# Supplementary Note: Side-Chain Swaps in a Nanobody Against Ribosomal Protein L7Ae

The target is ribosomal protein L7Ae from Pseudobutyrivibrio; the sequence shown may be one domain of it.

Target sequence: MAVDKGLNMISMAMKAGRLVSGEFACEQAIKDGVGELCIVATDASDNTKKSFSNSCEFYDVKYVEYGTKESLGHAIGKEYRASIVVCDENLSLSILDKILK

Starting nanobody: QVQLVESGGGLVQAGGSLRLSCAASRRLSDNWDVAWFRQAPGKEREFVAKIIGVLDYTTYGDSVKGRFTISRDNAEYLVYLQMDSLKPEDTAVYYCAAVFFLSNSLEAESFKYWGQGTQVTVSS

Predicted structure:
């Protein structure tokens, strides 16, 4: 099976301690200015997508939708995750390079 | 809320050039995707050009490749469309669009904020 390079980079960000997950922690990272990239699962609810996209626009945090709740969760050692926030600029740009062609 | 205002449209002879500007009411940082679309009478809205902000990656519709260039100013309040080698087929209303969402999508539906449009008319 082909390996998802975007999800691998997300896993590396988690191992480096540069990533938070879960709705509360992600919103805090966005509001506190420590979040660099917010990733929301493509199968997250419309309410979740709207909430995070609005917060990211207000606080000027990069926003993408990528993966599924299952694949994002698996990449960071969890069962399911609707959202993650990467807290490192260089890792965020590397992830974006892998997921935005 | 973001307001976008296009300017620079007008009448030009075939083979000529125009530069369209899109002024944003706030800074469109590299966290924004910005694009130009156009619509000729009786036709569907057509993708023209896009910048994915963070990668500074540009892409163009097939009918305008090599003739049009999308760019932005350093202050990030202005987005430009340089149109060279204009043809009568380029006659359309040109729209600026933006969204706080980094993606590969070229669909008009992926853009949240739109300008009112500026008319470009290319005579033979």
């Amino acid at each position: 099976m082909a390996v998802d390079k975007g999800l691998n980079m997300i896993s590396m960000a988690m191992k480096a301690g540069r990533l938070v997950s879960g709705e509360f922690a992600c919103e805090q990272a966005i509001k506190d200015g420590v979040g660099e990239l917010c990733i929301v699962a493509t199968d997250a609810s419309d309410n979740t997508k709207k909430s995070f996209s609005n917060s990211c626009e207000f606080y000027d945090v990069k926003y993408v939708e990528y993966g599924t709740k299952e694949s994002l969760g698996h990449a960071i050692g969890k069962e399911y995750r609707a959202s993650i926030v990467v807290c490192d600029e260089n890792l965020s740009l590397s992830i974006l390079d892998k997921i935005l062609k | 809320q973001v307001q976008l205002v296009e300017s620079g449209g007008g009448l030009v002879q075939a083979g000529g050039s125009l530069r369209l500007s899109c002024a944003a009411s706030r800074r469109l940082s590299d966290n924004w995707d910005v694009a130009w679309f156009r619509q000729a009478p009786g036709k569907e809205r057509e993708f023209v050009a896009k910048i994915i902000g963070v990668l500074d990656y540009t892409t163009y519709g097939d009918s305008v490749k090599g003739r049009f260039t999308i760019s932005r100013d350093n202050a990030e309040y202005l987005v430009y469309l340089q149109m060279d080698s204009l043809k009568p087929e380029d006659t359309a209303v040109y729209y600026c669009a933006a969204v706080f969402f980094l993606s590969n999508s070229l669909e008009a539906e992926s853009f949240k904020y739109w300008g009112q449009g500026t008319q470009v008319t290319v005579s033979s």

Residues are numbered sequentially along each chain, not by an antibody scheme. Every structure and every outcome below is computed: a structure prediction model's view of the interface, not a laboratory assay, decides whether a swap counts as a gain or a loss.

## CDR3 and CDR1 around L100 and E57

The first mutant carries N to D at position 104, in CDR3. In the starting nanobody, N104 rests against L100, a nonpolar residue near the end of the target's last helix. The swap is predicted to destabilize the complex, so the starting sequence remains the working design. D104 keeps only a marginal contact with L100. A likely reason is charge: aspartate is close to asparagine in size, but its negative charge is a poor match for a leucine surface.

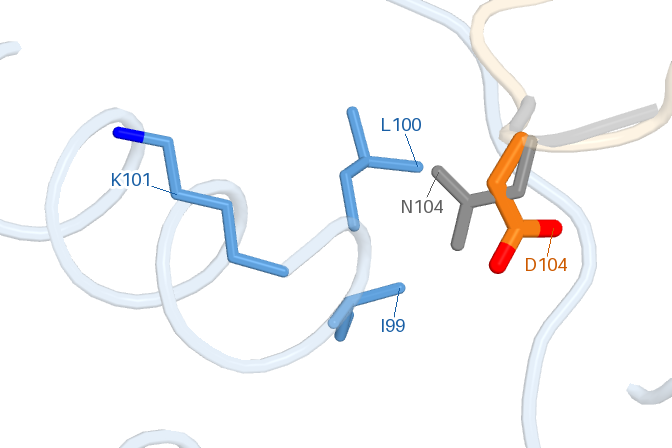
Close-up of N to D at position 104, with the old side chain in gray, the new one in orange and the target's I99, L100 and K101 in blue. Here and below, any dashes link polar atoms that lie close in one sampled model; the text counts only contacts that most of the models share.

Position 100, also in CDR3, changes from F to N. The F100 ring lies across a broad patch of the target, touching C56, E57, D60, V61 and Y63. Computed binding stays about level, and the working design keeps its phenylalanine. N100 reaches only E57, but its side chain also hydrogen-bonds to that residue's backbone, while the binder's N31 gains packing against D60. The new polar contacts may roughly offset the lost aromatic coverage.

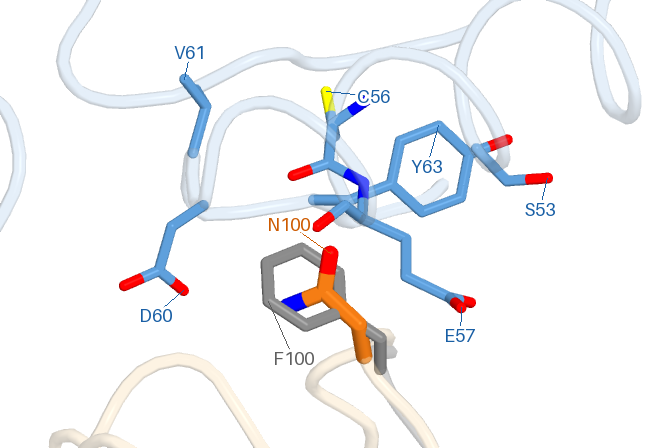
Close-up of F to N at position 100, with the target's S53, C56, E57, D60, V61 and Y63 drawn.

In CDR1, the swap is W to Y at position 32. W32 stacks its large side chain against target E57 without hydrogen-bonding to it. This mutant is predicted to stabilize the complex, and Y32 enters the working design. Y32 still lies against E57 and now hydrogen-bonds to it as well. Elsewhere, the binder's R26 forms a salt bridge with E57, V54 reaches L93 and L55 reaches L96, while N31 gives up its hydrogen bond to K62. Tyrosine probably suits this spot because it pairs an aromatic ring with a polar hydroxyl, next to an acidic residue.

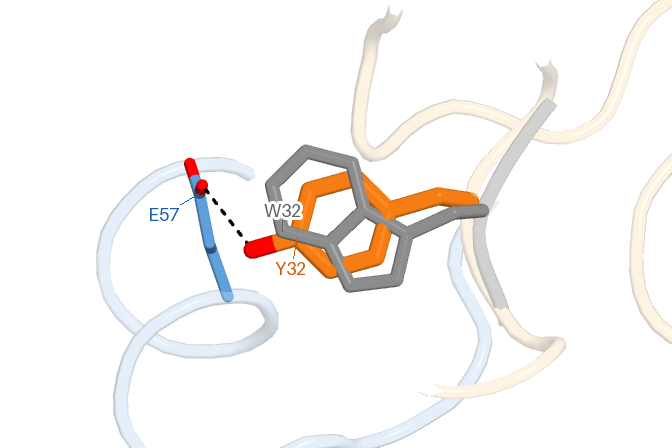
Close-up of W to Y at position 32, with the target's E57 drawn.

With Y32 in place, position 100 is changed from F to L. F100 still covers C56, E57, D60, V61 and Y63 on the target. The result is a predicted loss, and F100 stays. L100 of the binder holds on to C56 and E57 but no longer touches D60, V61 or Y63, and the neighboring F101 loses V64. Leucine is smaller than phenylalanine and has no polar group to replace the missing packing, which plausibly accounts for the drop.

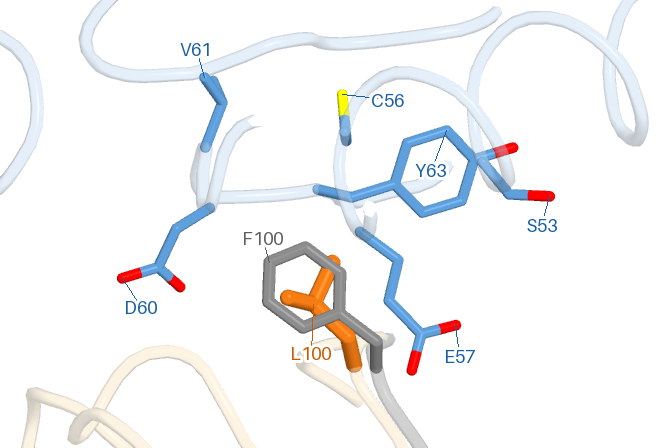
Close-up of F to L at position 100, with the target's S53, C56, E57, D60, V61 and Y63 drawn.

## CDR3 along the Y63–E65 strand

Position 101 goes from F to Q. F101 runs along a target strand, resting against Y63, V64 and E65. Computed binding goes up, and Q101 joins Y32 in the working design. The glutamine keeps Y63 and E65 but drops V64, so the gain comes with less packing, and the contacts alone do not explain it. One possible reason is that a polar side chain is more at ease than a greasy ring beside the charged E65.

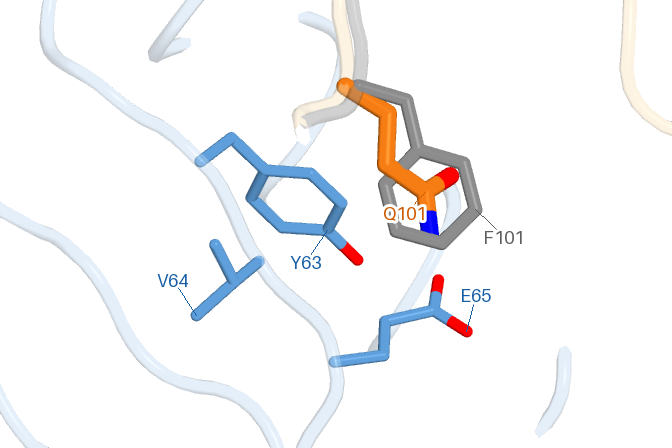
Close-up of F to Q at position 101, with the target's Y63, V64 and E65 drawn.

The same position is then changed from Q to R. Q101 sits against target Y63 and E65. There is no meaningful predicted change, and the working design keeps glutamine. R101 touches the same two residues. Although arginine is positively charged and E65 negatively charged, no salt bridge appears between them in the model, which fits the flat result.

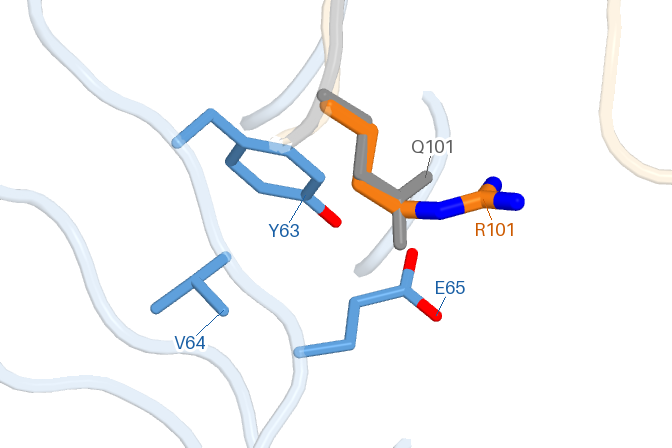
Close-up of Q to R at position 101, with the target's Y63, V64 and E65 drawn.

## CDR2, CDR1 and CDR3 around K62, D60 and E57

In CDR2, V becomes L at position 54. In the working design, V54 lies against target K62. The swap leaves computed binding about where it was, so valine stays. L54 keeps K62 and extends to L93, and the binder's N104 gains a side-chain hydrogen bond to the backbone of I99. These look like improvements, yet they bring no predicted gain, and the contacts do not show why.

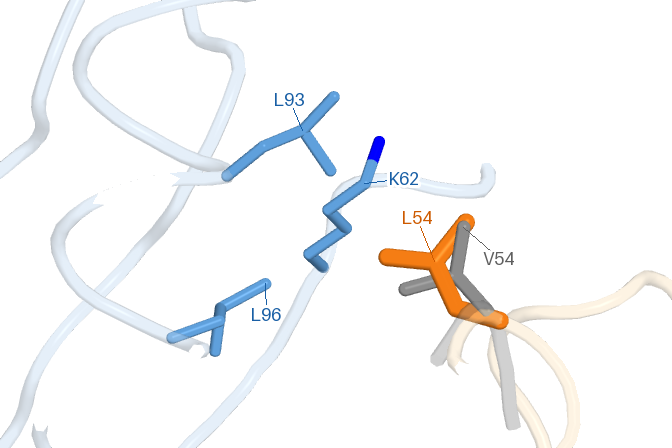
Close-up of V to L at position 54, with the target's K62, L93 and L96 drawn.

At position 29, in CDR1, S is replaced by T. S29 hydrogen-bonds to target D60. The predicted effect is neutral, and serine remains. T29 preserves that hydrogen bond and also packs against D60, while R26 picks up a hydrogen bond to the backbone of E57. Both residues carry a hydroxyl, so it is reasonable that one can stand in for the other.

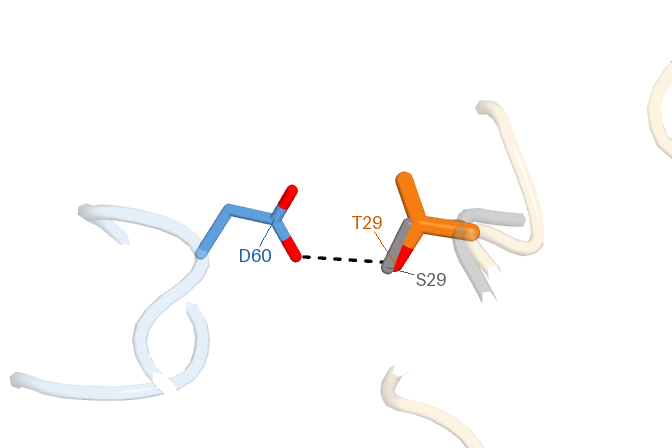
Close-up of S to T at position 29, with the target's D60 drawn.

Position 112, in CDR3, changes from K to S. K112 forms a salt bridge with target E57. Computed binding barely moves, and the working design retains the lysine. S112 makes no lasting contact with the target, so the salt bridge is simply gone. Its loss may be tolerated because E57 is still engaged by other binder residues, among them Y32 and Y113.

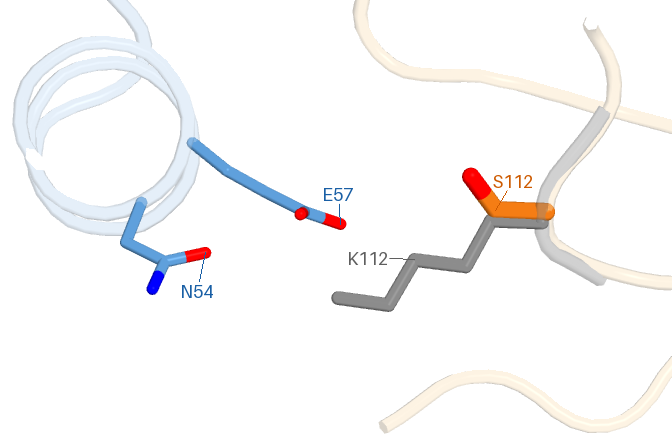
Close-up of K to S at position 112, with the target's N54 and E57 drawn.

## CDR3 at the strand and CDR2 at the helix end

Position 101 is tested again, this time from Q to Y. Q101 lies against Y63 and E65 of the target. The mutant shows a large predicted loss, and glutamine stays. On paper Y101 does more: it touches Y63, V64 and E65 and hydrogen-bonds to E65. The contacts therefore do not explain the drop. What can be said is that a bulky aromatic side chain fares worse here than glutamine, even when it brings a hydroxyl.

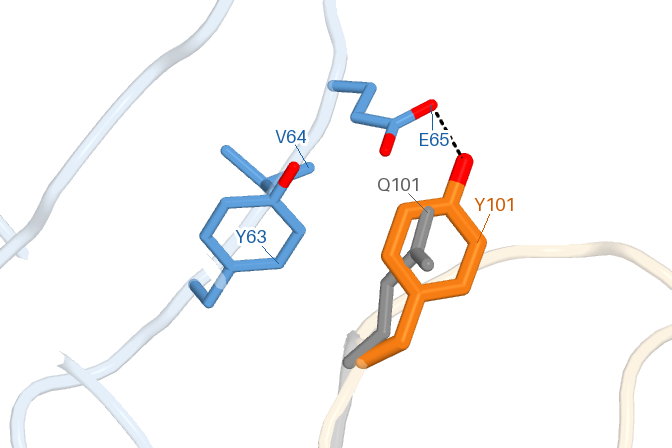
Close-up of Q to Y at position 101, with the target's Y63, V64 and E65 drawn.

In CDR2, position 57 changes from Y to L. Y57 hydrogen-bonds to target D97 and rests against L100 and K101. This swap is predicted to stabilize the complex, and L57 is carried forward with Y32 and Q101. L57 keeps only L100 among those contacts, but the binder's I52 now also meets L100, and L55 reaches K101. A nonpolar side chain matches the leucine surface, and the added nonpolar contact around it may outweigh the lost hydrogen bond.

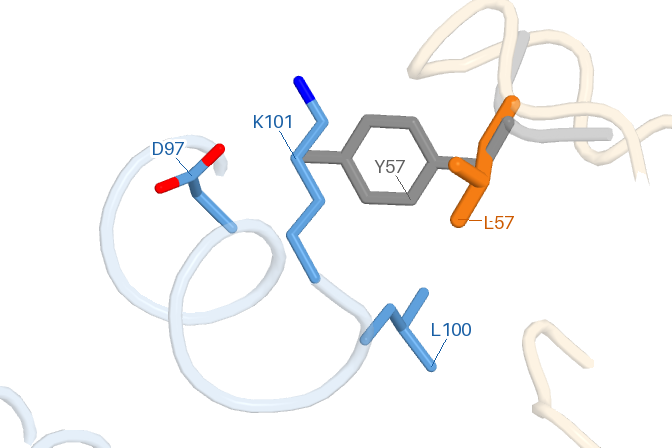
Close-up of Y to L at position 57, with the target's D97, L100 and K101 drawn.

Position 54 returns with V to D. V54 packs against target K62. The outcome is a predicted loss, so the valine is kept. D54 does form a salt bridge with K62, N31 hydrogen-bonds to K62, and L57 gains K101. Against that, I52 lets go of L100 and L55 of K101. The new charge pairing seems not to repay the disturbed nonpolar packing in the rest of CDR2.

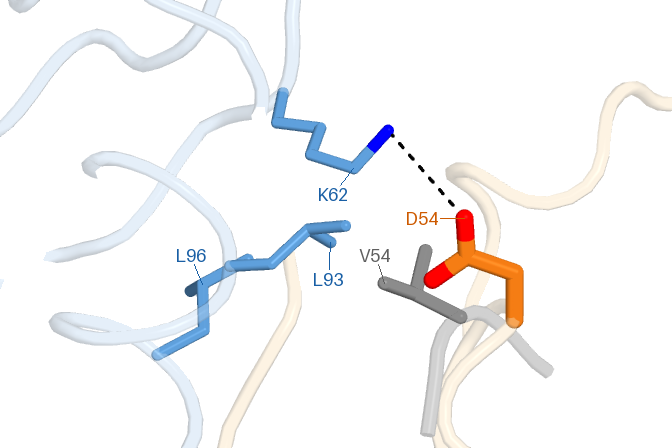
Close-up of V to D at position 54, with the target's K62, L93 and L96 drawn.

Next to it, L becomes I at position 55. L55 nestles among L96, L100 and K101 of the target. Computed binding is essentially unchanged, and leucine stays in the working design. I55 loses L96 but keeps L100 and K101, and its own backbone gains a hydrogen bond to K101. The two side chains are equal in size and both nonpolar, which agrees with the even result.

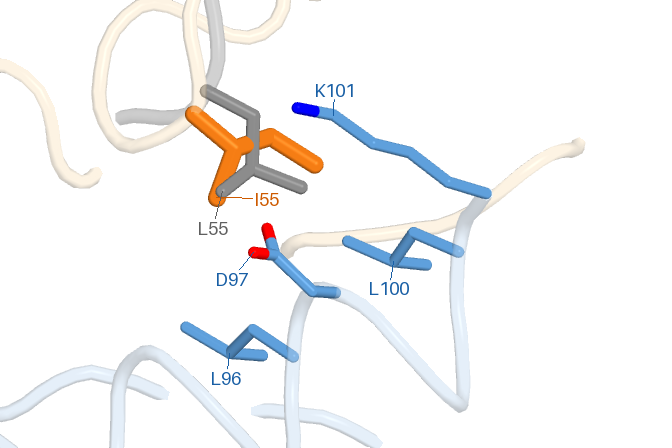
Close-up of L to I at position 55, with the target's L96, D97, L100 and K101 drawn.

## CDR1 and CDR3 around D60 and E57

Position 31, in CDR1, changes from N to L. N31 hydrogen-bonds through its side chain to both the side chain and the backbone of target D60, and it also packs against K62. Computed binding goes down, and N31 is retained. L31 still lies against D60 and K62, but without a hydrogen bond to either. Other contacts shift too: R26 loses its salt bridge with E57, S29 its hydrogen bond to D60 and I52 its contact with L100, while L57 gains K101. Leucine's side chain cannot hydrogen-bond, a likely handicap beside a charged aspartate.

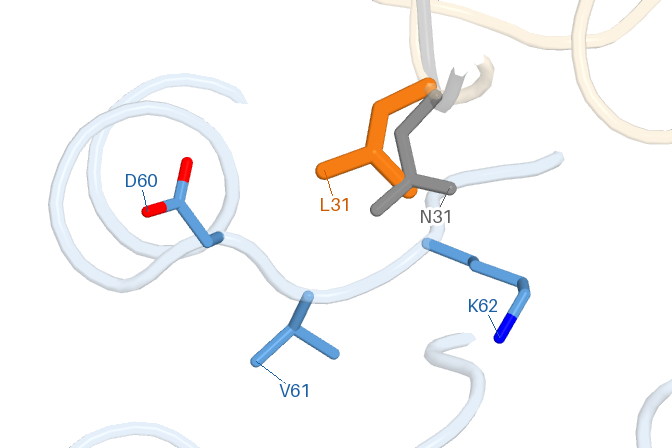
Close-up of N to L at position 31, with the target's D60, V61 and K62 drawn.

F to L at position 100 is repeated, now in the company of Y32, Q101 and L57. F100 again spans C56, E57, D60, V61 and Y63 of the target. The mutant is once more predicted to destabilize the complex, and phenylalanine stays. As before, the leucine reaches only C56 and E57. I52 also loses target L100, while L57 gains K101. The smaller side chain's reduced coverage remains the simplest reading.

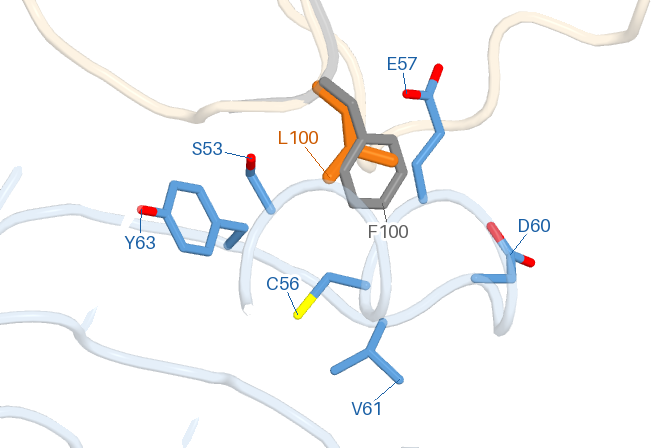
Close-up of F to L at position 100 in the updated working design, with the target's S53, C56, E57, D60, V61 and Y63 drawn.

K to S at position 112 is also repeated in this background. K112 has kept its salt bridge with target E57. Again there is little predicted difference, and the lysine is left in place. S112 has no stable partner on the target. The agreement between the two backgrounds suggests that this salt bridge contributes little to the computed result.

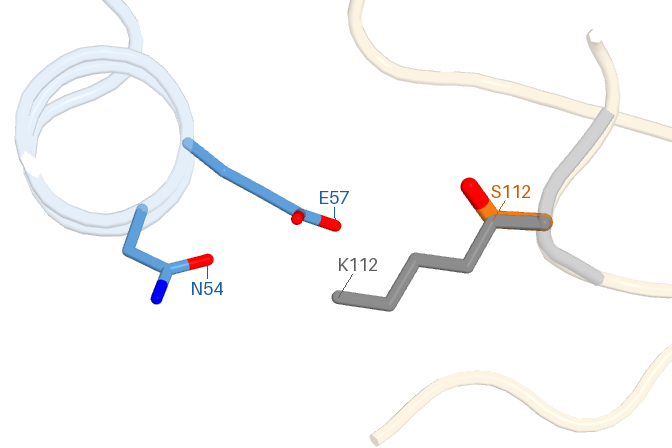
Close-up of K to S at position 112 in the updated working design, with the target's N54 and E57 drawn.

At position 29 the swap is now S to V. S29 hydrogen-bonds to target D60. A predicted loss follows, and the serine is kept. V29 has no settled contact with the target, and R26 loses its salt bridge with E57. Valine is similar in size to threonine but lacks the hydroxyl, so the missing hydrogen bond is a plausible cause, though the change at R26 may contribute.

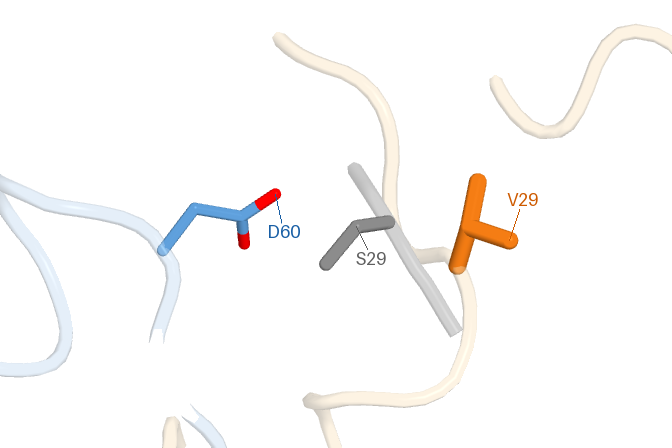
Close-up of S to V at position 29, with the target's D60 drawn.

Position 32 goes from Y to Q. Y32 both packs against target E57 and hydrogen-bonds to it. The mutant is predicted to weaken the complex, and the working design keeps its tyrosine. Q32 makes no steady contact with the target. F100 also loses Y63, and Q101 loses E65. Glutamine is polar but has no aromatic ring, so polarity alone appears insufficient at this position.

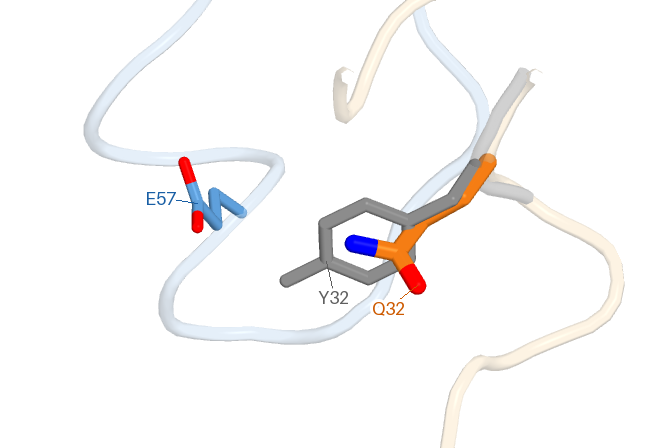
Close-up of Y to Q at position 32, with the target's E57 drawn.

## The best design

The best design overall is the working design that carries W to Y at position 32, F to Q at position 101 and Y to L at position 57. Its predicted improvement over the starting nanobody is large, and the model is confident in its interface. Whether it binds in reality is unknown.

Best design: QVQLVESGGGLVQAGGSLRLSCAASRRLSDNYDVAWFRQAPGKEREFVAKIIGVLDLTTYGDSVKGRFTISRDNAEYLVYLQMDSLKPEDTAVYYCAAVFQLSNSLEAESFKYWGQGTQVTVSS

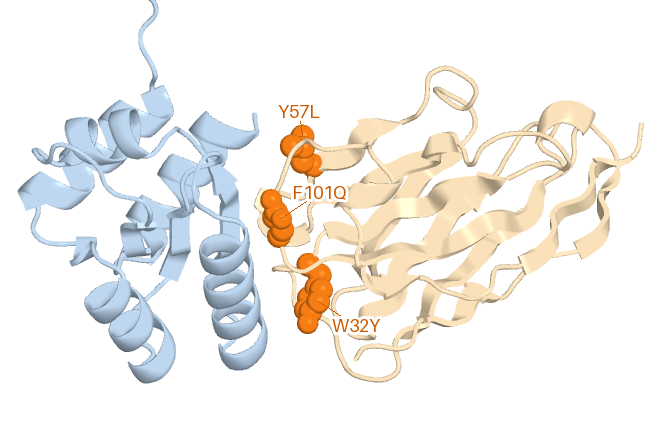
The whole final complex, with the target in pale blue, the binder in pale orange and the side chains that differ from the start shown as orange spheres.

## What this target wants from a binder

The predictions favor a binder that answers the acidic residues E57 and D60 with polar groups and the helix end around L100 with nonpolar ones. Facing E57, position 32 does best as tyrosine: tryptophan lacks the hydrogen bond, and glutamine loses contact. Facing D60, position 29 favors a small side chain with a hydroxyl, serine or threonine, and position 31 favors asparagine over leucine.

Position 100 calls for broad aromatic coverage of the C56 to Y63 patch. Asparagine is about as good in the one background where it was tried, but leucine loses in both of its own. At position 101, beside Y63 and E65, glutamine and arginine are predicted to serve equally well, while phenylalanine and tyrosine are worse, for reasons the contacts leave open.

In CDR2, nonpolar side chains are favored. Leucine at position 57 beats tyrosine despite losing a hydrogen bond, leucine and isoleucine are interchangeable at position 55, and position 54 accepts valine or leucine but not aspartate. Aspartate is also unfavorable at position 104, against L100. The salt bridge from position 112 looks dispensable. L102 and Y113 contact the target throughout but were never varied, so their importance remains untested.

The broader caution is that more contacts do not guarantee a better prediction. Tyrosine at position 101 and aspartate at position 54 both add polar or charged contacts and still lose. The predictions favor matching the character of each surface, and avoiding charge near the leucines and bulky aromatics beside E65.